The starting design is a nanobody that sits against the ribosomal silencing factor RsfS from Geobacteraceae, using all three of its CDR loops. Every structure and binding outcome here comes from computation, not measurement.

Target sequence: MQDKEILTAEERAIKCAAFALDKKALDVKVLEIKKISSIADYLVLATGRSDRQVMAMADSVKQSMKPFDRPIDMEGYEQGRWVVIDYGDVIVHLFLEEVRKIYNLDELWQRAPQIEIPEEYLWENKGA

Starting design: QVQLQESGGGLVQPGGSLRLSCAASGFTFRYSLMSWVRQAPGEGREWVSSIIEIIDVTYYADSVKGRFTIARDNVKNTLYLLMDSLKSDDTAVYYCAKGPGMTLSIDEFDYWGQGTQVTVSS

Modelled complex:
Amino acid sequence: MQDKEILTAEERAIKCAAFALDKKALDVKVLEIKKISSIADYLVLATGRSDRQVMAMADSVKQSMKPFDRPIDMEGYEQGRWVVIDYGDVIVHLFLEEVRKIYNLDELWQRAPQIEIPEEYLWENKGA
Amino acid sequence: QVQLQESGGGLVQPGGSLRLSCAASGFTFRYSLMSWVRQAPGEGREWVSSIIEIIDVTYYADSVKGRFTIARDNVKNTLYLLMDSLKSDDTAVYYCAKGPGMTLSIDEFDYWGQGTQVTVSS
Repeated sequence: MQDKEILTAEERAIKCAAFALDKKALDVKVLEIKKISSIADYLVLATGRSDRQVMAMADSVKQSMKPFDRPIDMEGYEQGRWVVIDYGDVIVHLFLEEVRKIYNLDELWQRAPQIEIPEEYLWENKGA
Repeated sequence: QVQLQESGGGLVQPGGSLRLSCAASGFTFRYSLMSWVRQAPGEGREWVSSIIEIIDVTYYADSVKGRFTIARDNVKNTLYLLMDSLKSDDTAVYYCAKGPGMTLSIDEFDYWGQGTQVTVSS
């Protein structure tokens, strides 16, 4: 019996987004950046309303990803303003809204293709 | 233990060039926001430039855009500031600095080098 499910980088990026959405993450995007940068294949961007929510999102991603991947490192967790979770080919960025605007990763990566997040993961569609 | 040490300062004529170095240890360079800050005599600290490796981005103060270049060498764990077209207004002590995590504000920087003097005079 295999202990870990083998997923592609795209599939792991989508799962990271879903696990952030489990904590009501806002403005969630999955970006394919392989052809425009060497830092990773995929970025996951998500926003929390407070430092506590950002920390909860980071906990959700890290704990729920254990069957699929182990992060190389995690930075910024204690401040809850910008948390980076680095899986190598997938990098997760969790921000307070004002921090996301200051560093403006959305504009920096605006040319990257966005990967659609399946609708069953979108918490706002379930509550409407 | 975070350690930062600047070098490469000196006396230079207007229009000249210098390369400052900051030897860094005790932290993961890849996830750090690293900055150069300068302080002229009798003045407050002025942010000069920052580099964020994890998003491959550099930022510059308006006063130095087009003249200064921030760079890093991950093998040597060294931050650089390449200064061209130097002016008398660039005379200052230059520091490399960082704060905890992805720190946004100079007031939150908690690790500073000892500084290196740059003097631009005719």

Numbering runs sequentially along each chain. In CDR1, R30 and Y31 meet the target's acidic D86. In CDR2, I52, I54, I55 and V57 cover a largely hydrophobic target surface that includes W82, I91, Y103, L105 and L108. In CDR3, M102 and L104 add packing, and E108 forms a salt bridge with target R81.

## Design 1: position 31

Is the variant with Y to R at position 31 predicted to bind worse than the starting design?

Result: Yes, worse. The tyrosine packs against target D73, E75 and D86 and hydrogen-bonds to D86. Arginine might seem suited to these acids, but it yields no reliable pose, so its contacts cannot explain the drop.

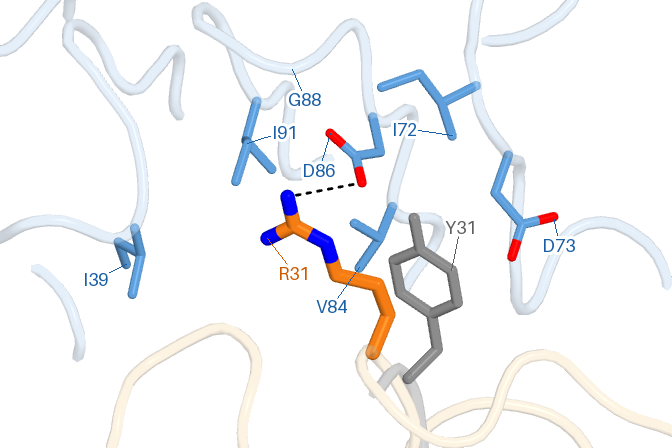
Y to R at position 31, with the old side chain in gray, the new one in orange and target residues, including D73, V84 and D86, in blue. The close-ups each come from a single predicted structure, whose polar contacts are dashed; the text goes by what most predictions agree on, which may be fewer bonds.

## Design 2: position 57

With V to A at position 57, would predicted binding suffer?

Result: No, it would improve, and this design becomes the current lead. Alanine keeps valine's contact with target L108, and the binder's I55 now reaches L108 too. A smaller side chain may let CDR2 settle closer.

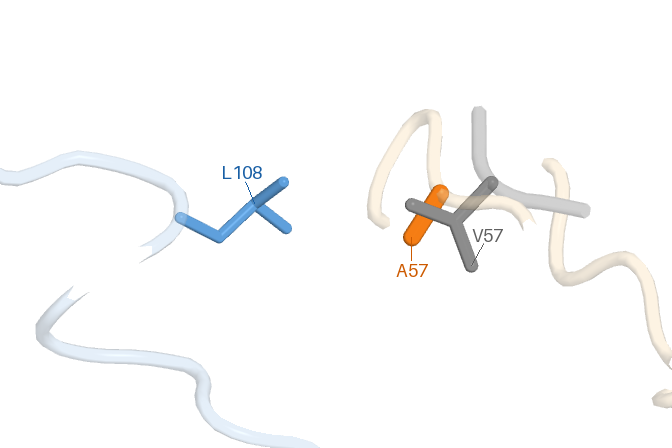
V to A at position 57, beside target L108.

## Design 3: position 54

Is I to L at position 54 a help, a hindrance or neither for predicted binding?

Result: A hindrance. Isoleucine rests on V84, I91 and H93 in the target's strands, while leucine loses I91. The two are the same size, so the position of the branch probably matters.

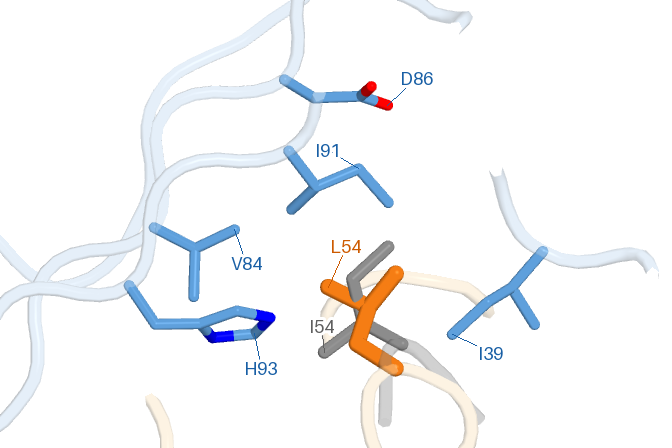
I to L at position 54, near target V84, I91 and H93.

## Design 4: position 55

Is the variant with I to E at position 55 expected to bind worse than the current lead?

Result: Yes, far worse. Isoleucine nestles among target W82, L105 and L108, whereas the glutamate design cannot be placed with confidence. Burying a charge among these nonpolar groups is likely costly.

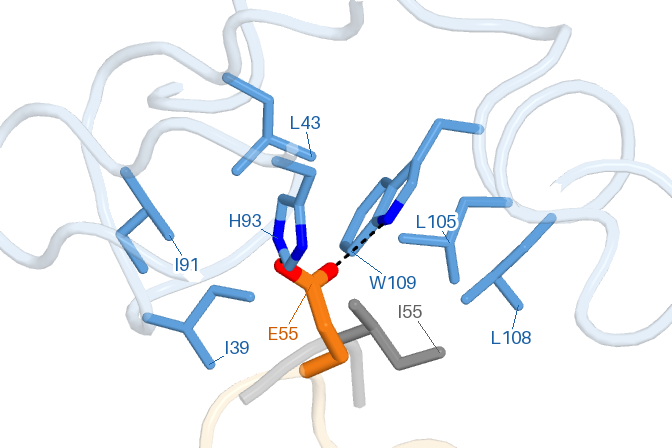
I to E at position 55, near target L105, L108 and W109.

## Design 5: position 59

Would modelled binding suffer from Y to E at position 59?

Result: Yes, badly. In the current lead, this CDR2 tyrosine lies against target Y103 and hydrogen-bonds to its backbone. No dependable pose emerges with glutamate, which presumably cannot replace the ring or its hydrogen-bond donor.

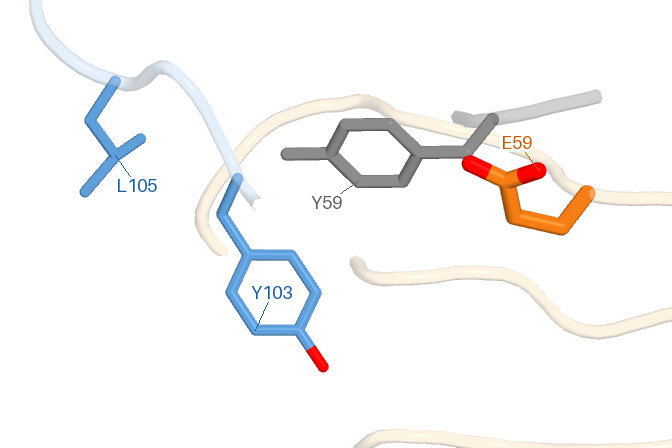
Y to E at position 59, beside target Y103 and L105.

## Design 6: position 104

What is the predicted verdict on L to I at position 104: help, hindrance or neither?

Result: Neither, really, so leucine stays. Both side chains pack against target Y103. Leucine's backbone hydrogen bond to that residue disappears with the mutation, apparently at little cost.

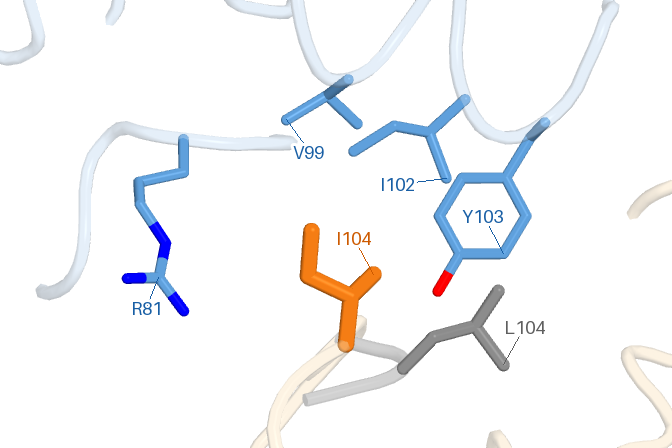
L to I at position 104, near target V99, I102 and Y103.

## Design 7: position 57

Does A to W at position 57 give worse predicted binding than the current lead?

Result: Yes, far worse. Tryptophan touches target Y103 as well as L108, but the binder's I55 loses L108 and its Y59 loses the hydrogen bond to Y103. With alanine ahead of valine too, bulk here seems to displace useful neighbours.

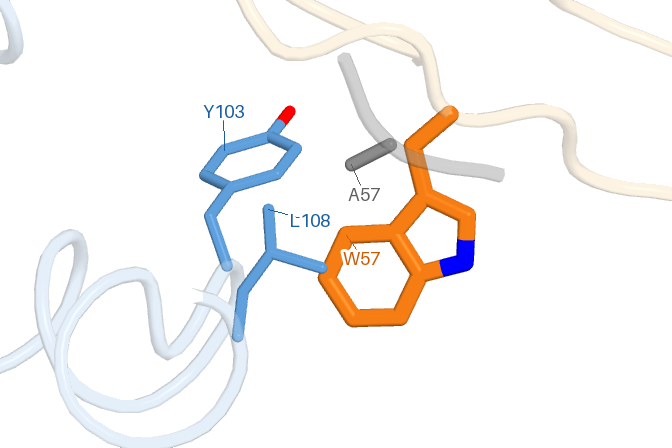
A to W at position 57, beside target Y103 and L108.

## Design 8: position 31

With Y to M at position 31, would computed binding suffer?

Result: No, it would hold steady, and tyrosine stays. Methionine gives up the hydrogen bond to target D86 but keeps the packing and extends it to M74 and V84. Elsewhere, the binder's G101 backbone bonds to target E75, and its E108 pairs with target R81. These gains may offset the loss.

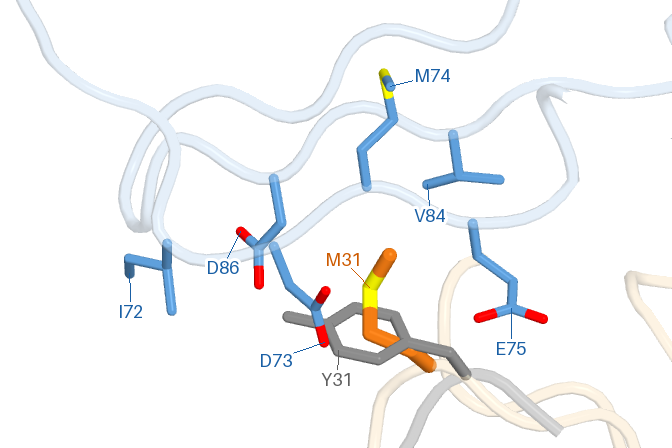
Y to M at position 31, near target D73, M74, E75, V84 and D86.

## Design 9: position 56

Does D to N at position 56 help predicted binding, hinder it or do neither?

Result: It hinders. This CDR2 aspartate hydrogen-bonds to S37 and leans on I39 in a target loop. Asparagine, similar in shape but neutral, makes no lasting contact, suggesting that the carboxylate matters. The binder's I54 also loses target V84, although its E108 gains the salt bridge to R81.

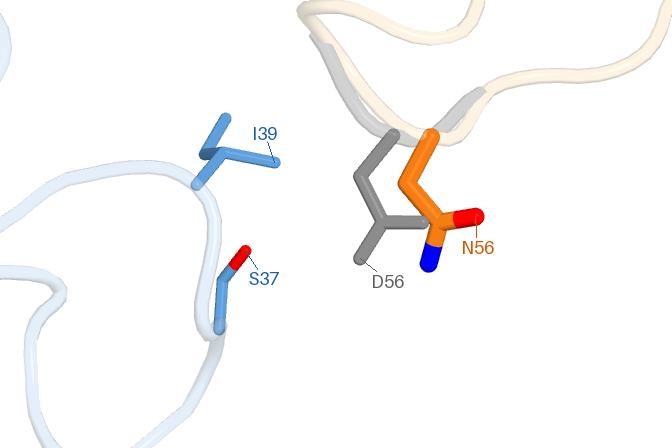
D to N at position 56, beside target S37 and I39.

## Design 10: position 102

Is the variant with M to V at position 102 predicted to bind worse than the current lead?

Result: No, they're comparable, and the mutation is not kept. Valine still meets target W82 but lacks methionine's backbone hydrogen bond to target Y103. The long side chain appears dispensable.

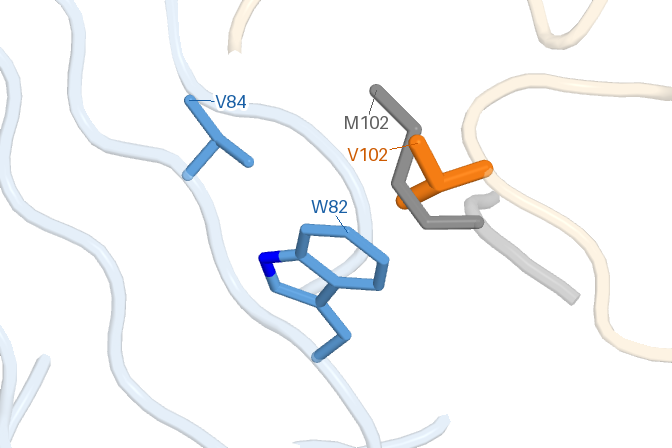
M to V at position 102, near target W82 and V84.

## Design 11: position 31

Would predicted binding suffer from Y to K at position 31?

Result: Yes, severely. Lysine trades tyrosine's packing and hydrogen bond for a salt bridge with target D86. Meanwhile, the binder's R30 loses its own bridge to D86, and its I55 loses target L108. Since methionine is tolerated and arginine is not, this position seems to need uncharged packing despite its acidic surroundings.

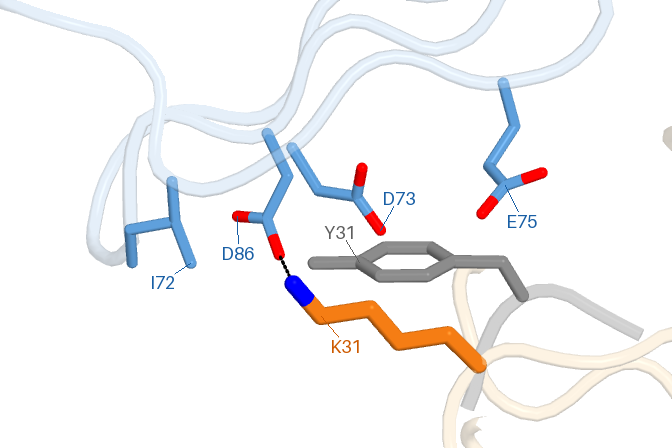
Y to K at position 31, near target D73, E75 and D86.

## Design 12: position 30

Is R to V at position 30 a help, a hindrance or neither for modelled binding?

Result: A hindrance. Arginine forms a salt bridge with target D86, while the short, neutral valine finds no stable partner. The missing charge pair is the likely cause.

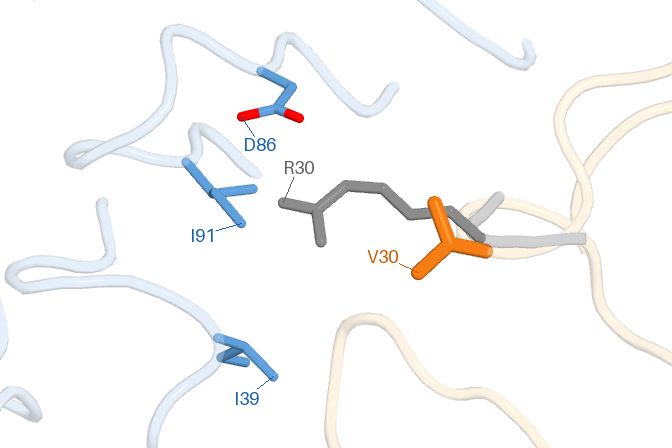
R to V at position 30, near target I39, D86 and I91.

## Design 13: position 52

Does I to V at position 52 give worse computed binding than the current lead?

Result: No, they're comparable, and isoleucine stays. One carbon smaller, valine only grazes target W82 and Y103, where isoleucine packs. A salt bridge gained between binder E108 and target R81 may compensate.

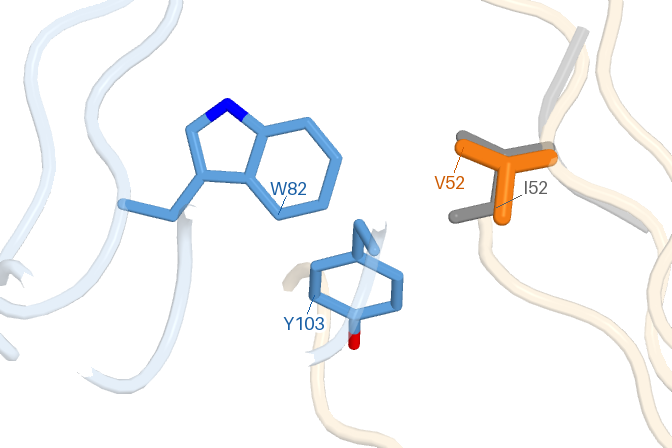
I to V at position 52, beside target W82 and Y103.

## Design 14: position 30

With R to N at position 30, would binding be expected to suffer?

Result: Yes, it would. Asparagine loses the bridge to target D86 and holds no contact of its own, so polarity alone seems insufficient. The binder's Y31, I54 and A57 also slip off target D73, V84 and L108, respectively.

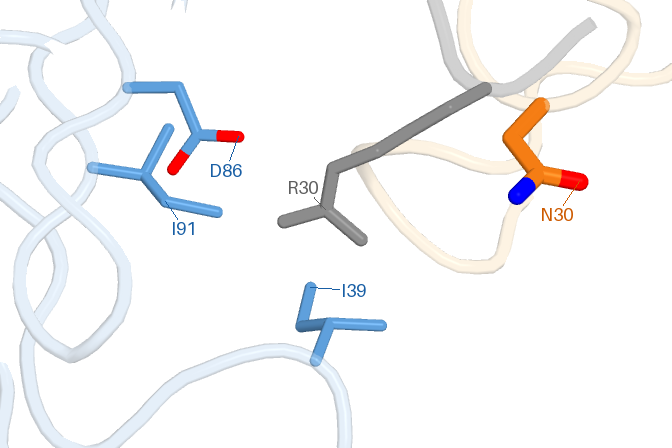
R to N at position 30, near target I39, D86 and I91.

## Design 15: position 30

What is the predicted verdict on R to M at position 30: help, hindrance or neither?

Result: A hindrance. Methionine has much of arginine's length but merely brushes target I39 instead of pairing with D86. The design falls behind even though binder E108 gains its bridge to target R81. Together, valine, asparagine and methionine point to a need for positive charge here.

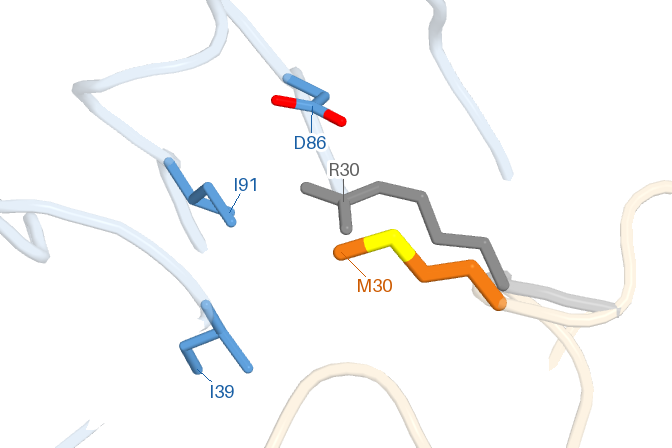
R to M at position 30, near target I39, D86 and I91.

## Design 16: position 101

Is the variant with G to L at position 101 predicted to bind worse than the current lead?

Result: No, it's better, and it becomes the current lead. Glycine hardly reaches target E75, whereas leucine packs against target W82 and makes a backbone hydrogen bond to Y103. Along CDR3, M102 gains target V99 and L104 loses its backbone bond to target Y103. Covering more hydrophobic surface plausibly drives the gain.

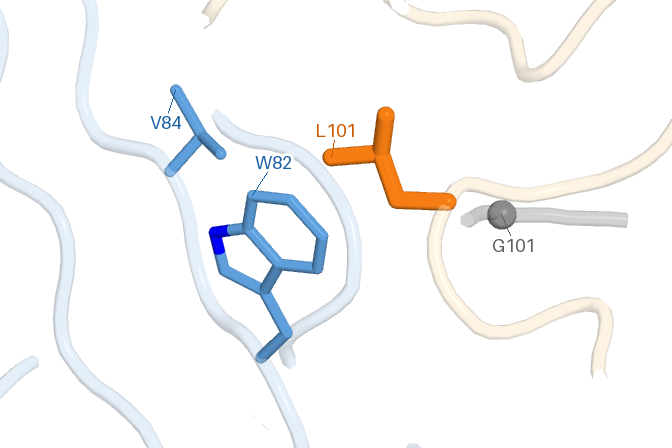
G to L at position 101, near target W82 and V84, with the old binder laid onto the new pose.

## Design 17: position 55

Would modelled binding suffer from I to V at position 55?

Result: Yes, it would. Valine keeps target W82 and L105 and adds H93, but both it and the binder's A57 lose target L108. Taken with the glutamate result, this suggests the site needs reach as well as nonpolar character.

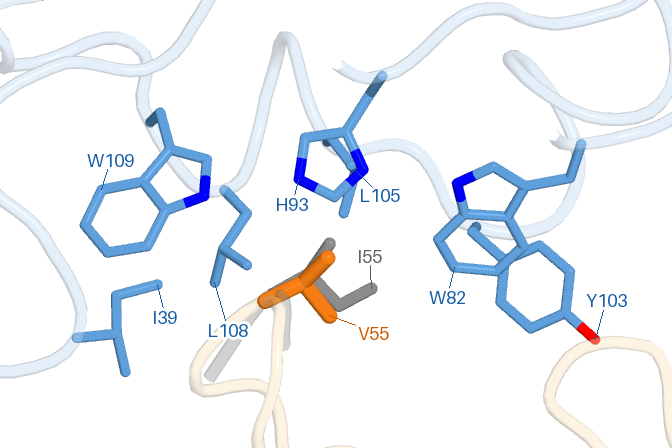
I to V at position 55, near target W82, H93, L105 and L108.

## Design 18: position 102

Is M to G at position 102 a help, a hindrance or neither for predicted binding?

Result: A help, and the mutation is kept. Methionine's packing against target R81, W82 and V99 gives way to a backbone hydrogen bond to R81. The binder's Y31, L33 and L104 gain target V84, Y103 and E98, respectively, while its L101 loses the backbone bond to Y103. Valine makes little difference here in an earlier lead, so glycine's flexibility may be what lets the loop resettle, perhaps aided by L101.

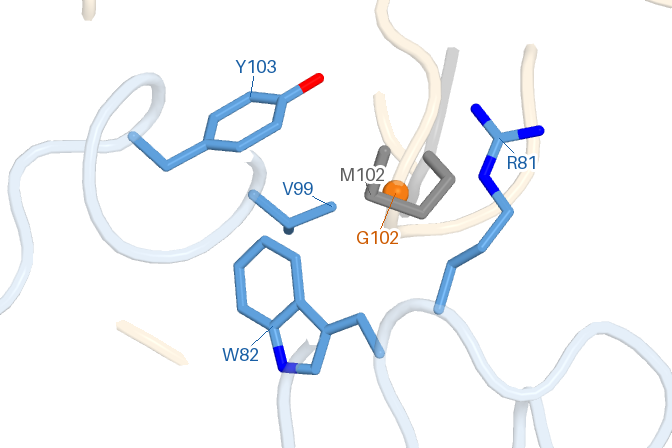
M to G at position 102, near target R81, W82, V99 and Y103.

## The overall best

Design 18 ranks highest and is predicted to bind far better than the start. It carries V to A at position 57, G to L at position 101 and M to G at position 102.

Final sequence: QVQLQESGGGLVQPGGSLRLSCAASGFTFRYSLMSWVRQAPGEGREWVSSIIEIIDATYYADSVKGRFTIARDNVKNTLYLLMDSLKSDDTAVYYCAKGPLGTLSIDEFDYWGQGTQVTVSS

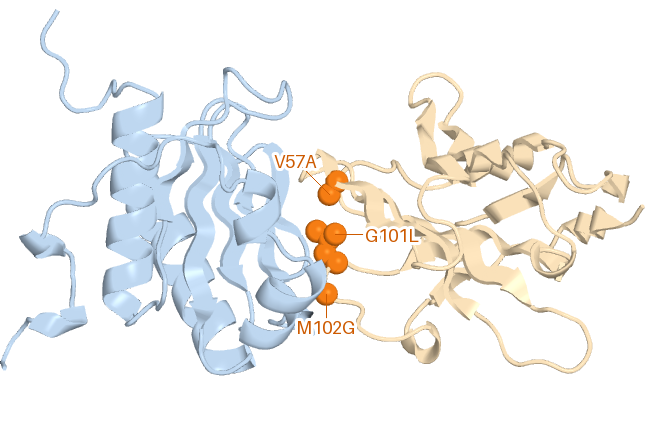
The whole final complex, with the target in pale blue, the binder in pale orange and the side chains that differ from the start as orange spheres.

## What RsfS wants from a binder

The predictions favor closely fitted hydrophobic side chains over the target's W82, V84, I91, Y103, L105 and L108. On the binder, that means isoleucine at 54 and 55, tyrosine at 59 and leucine at 101, with a small alanine at 57 and a flexible glycine at 102 alongside. Valine at 52 and isoleucine at 104 are each tolerated.

Among the polar contacts, they favor arginine at 30 to pair with target D86 and aspartate at 56 to bond with target S37. Binder position 31 does best with a large, uncharged side chain such as tyrosine or methionine.

They argue against positive charge at 31, glutamate at 55 or 59, neutral replacements at 30 or 56, and bulk at 57. Even leucine at 54 or valine at 55 is expected to weaken binding, so shape deserves as much care as hydrophobicity.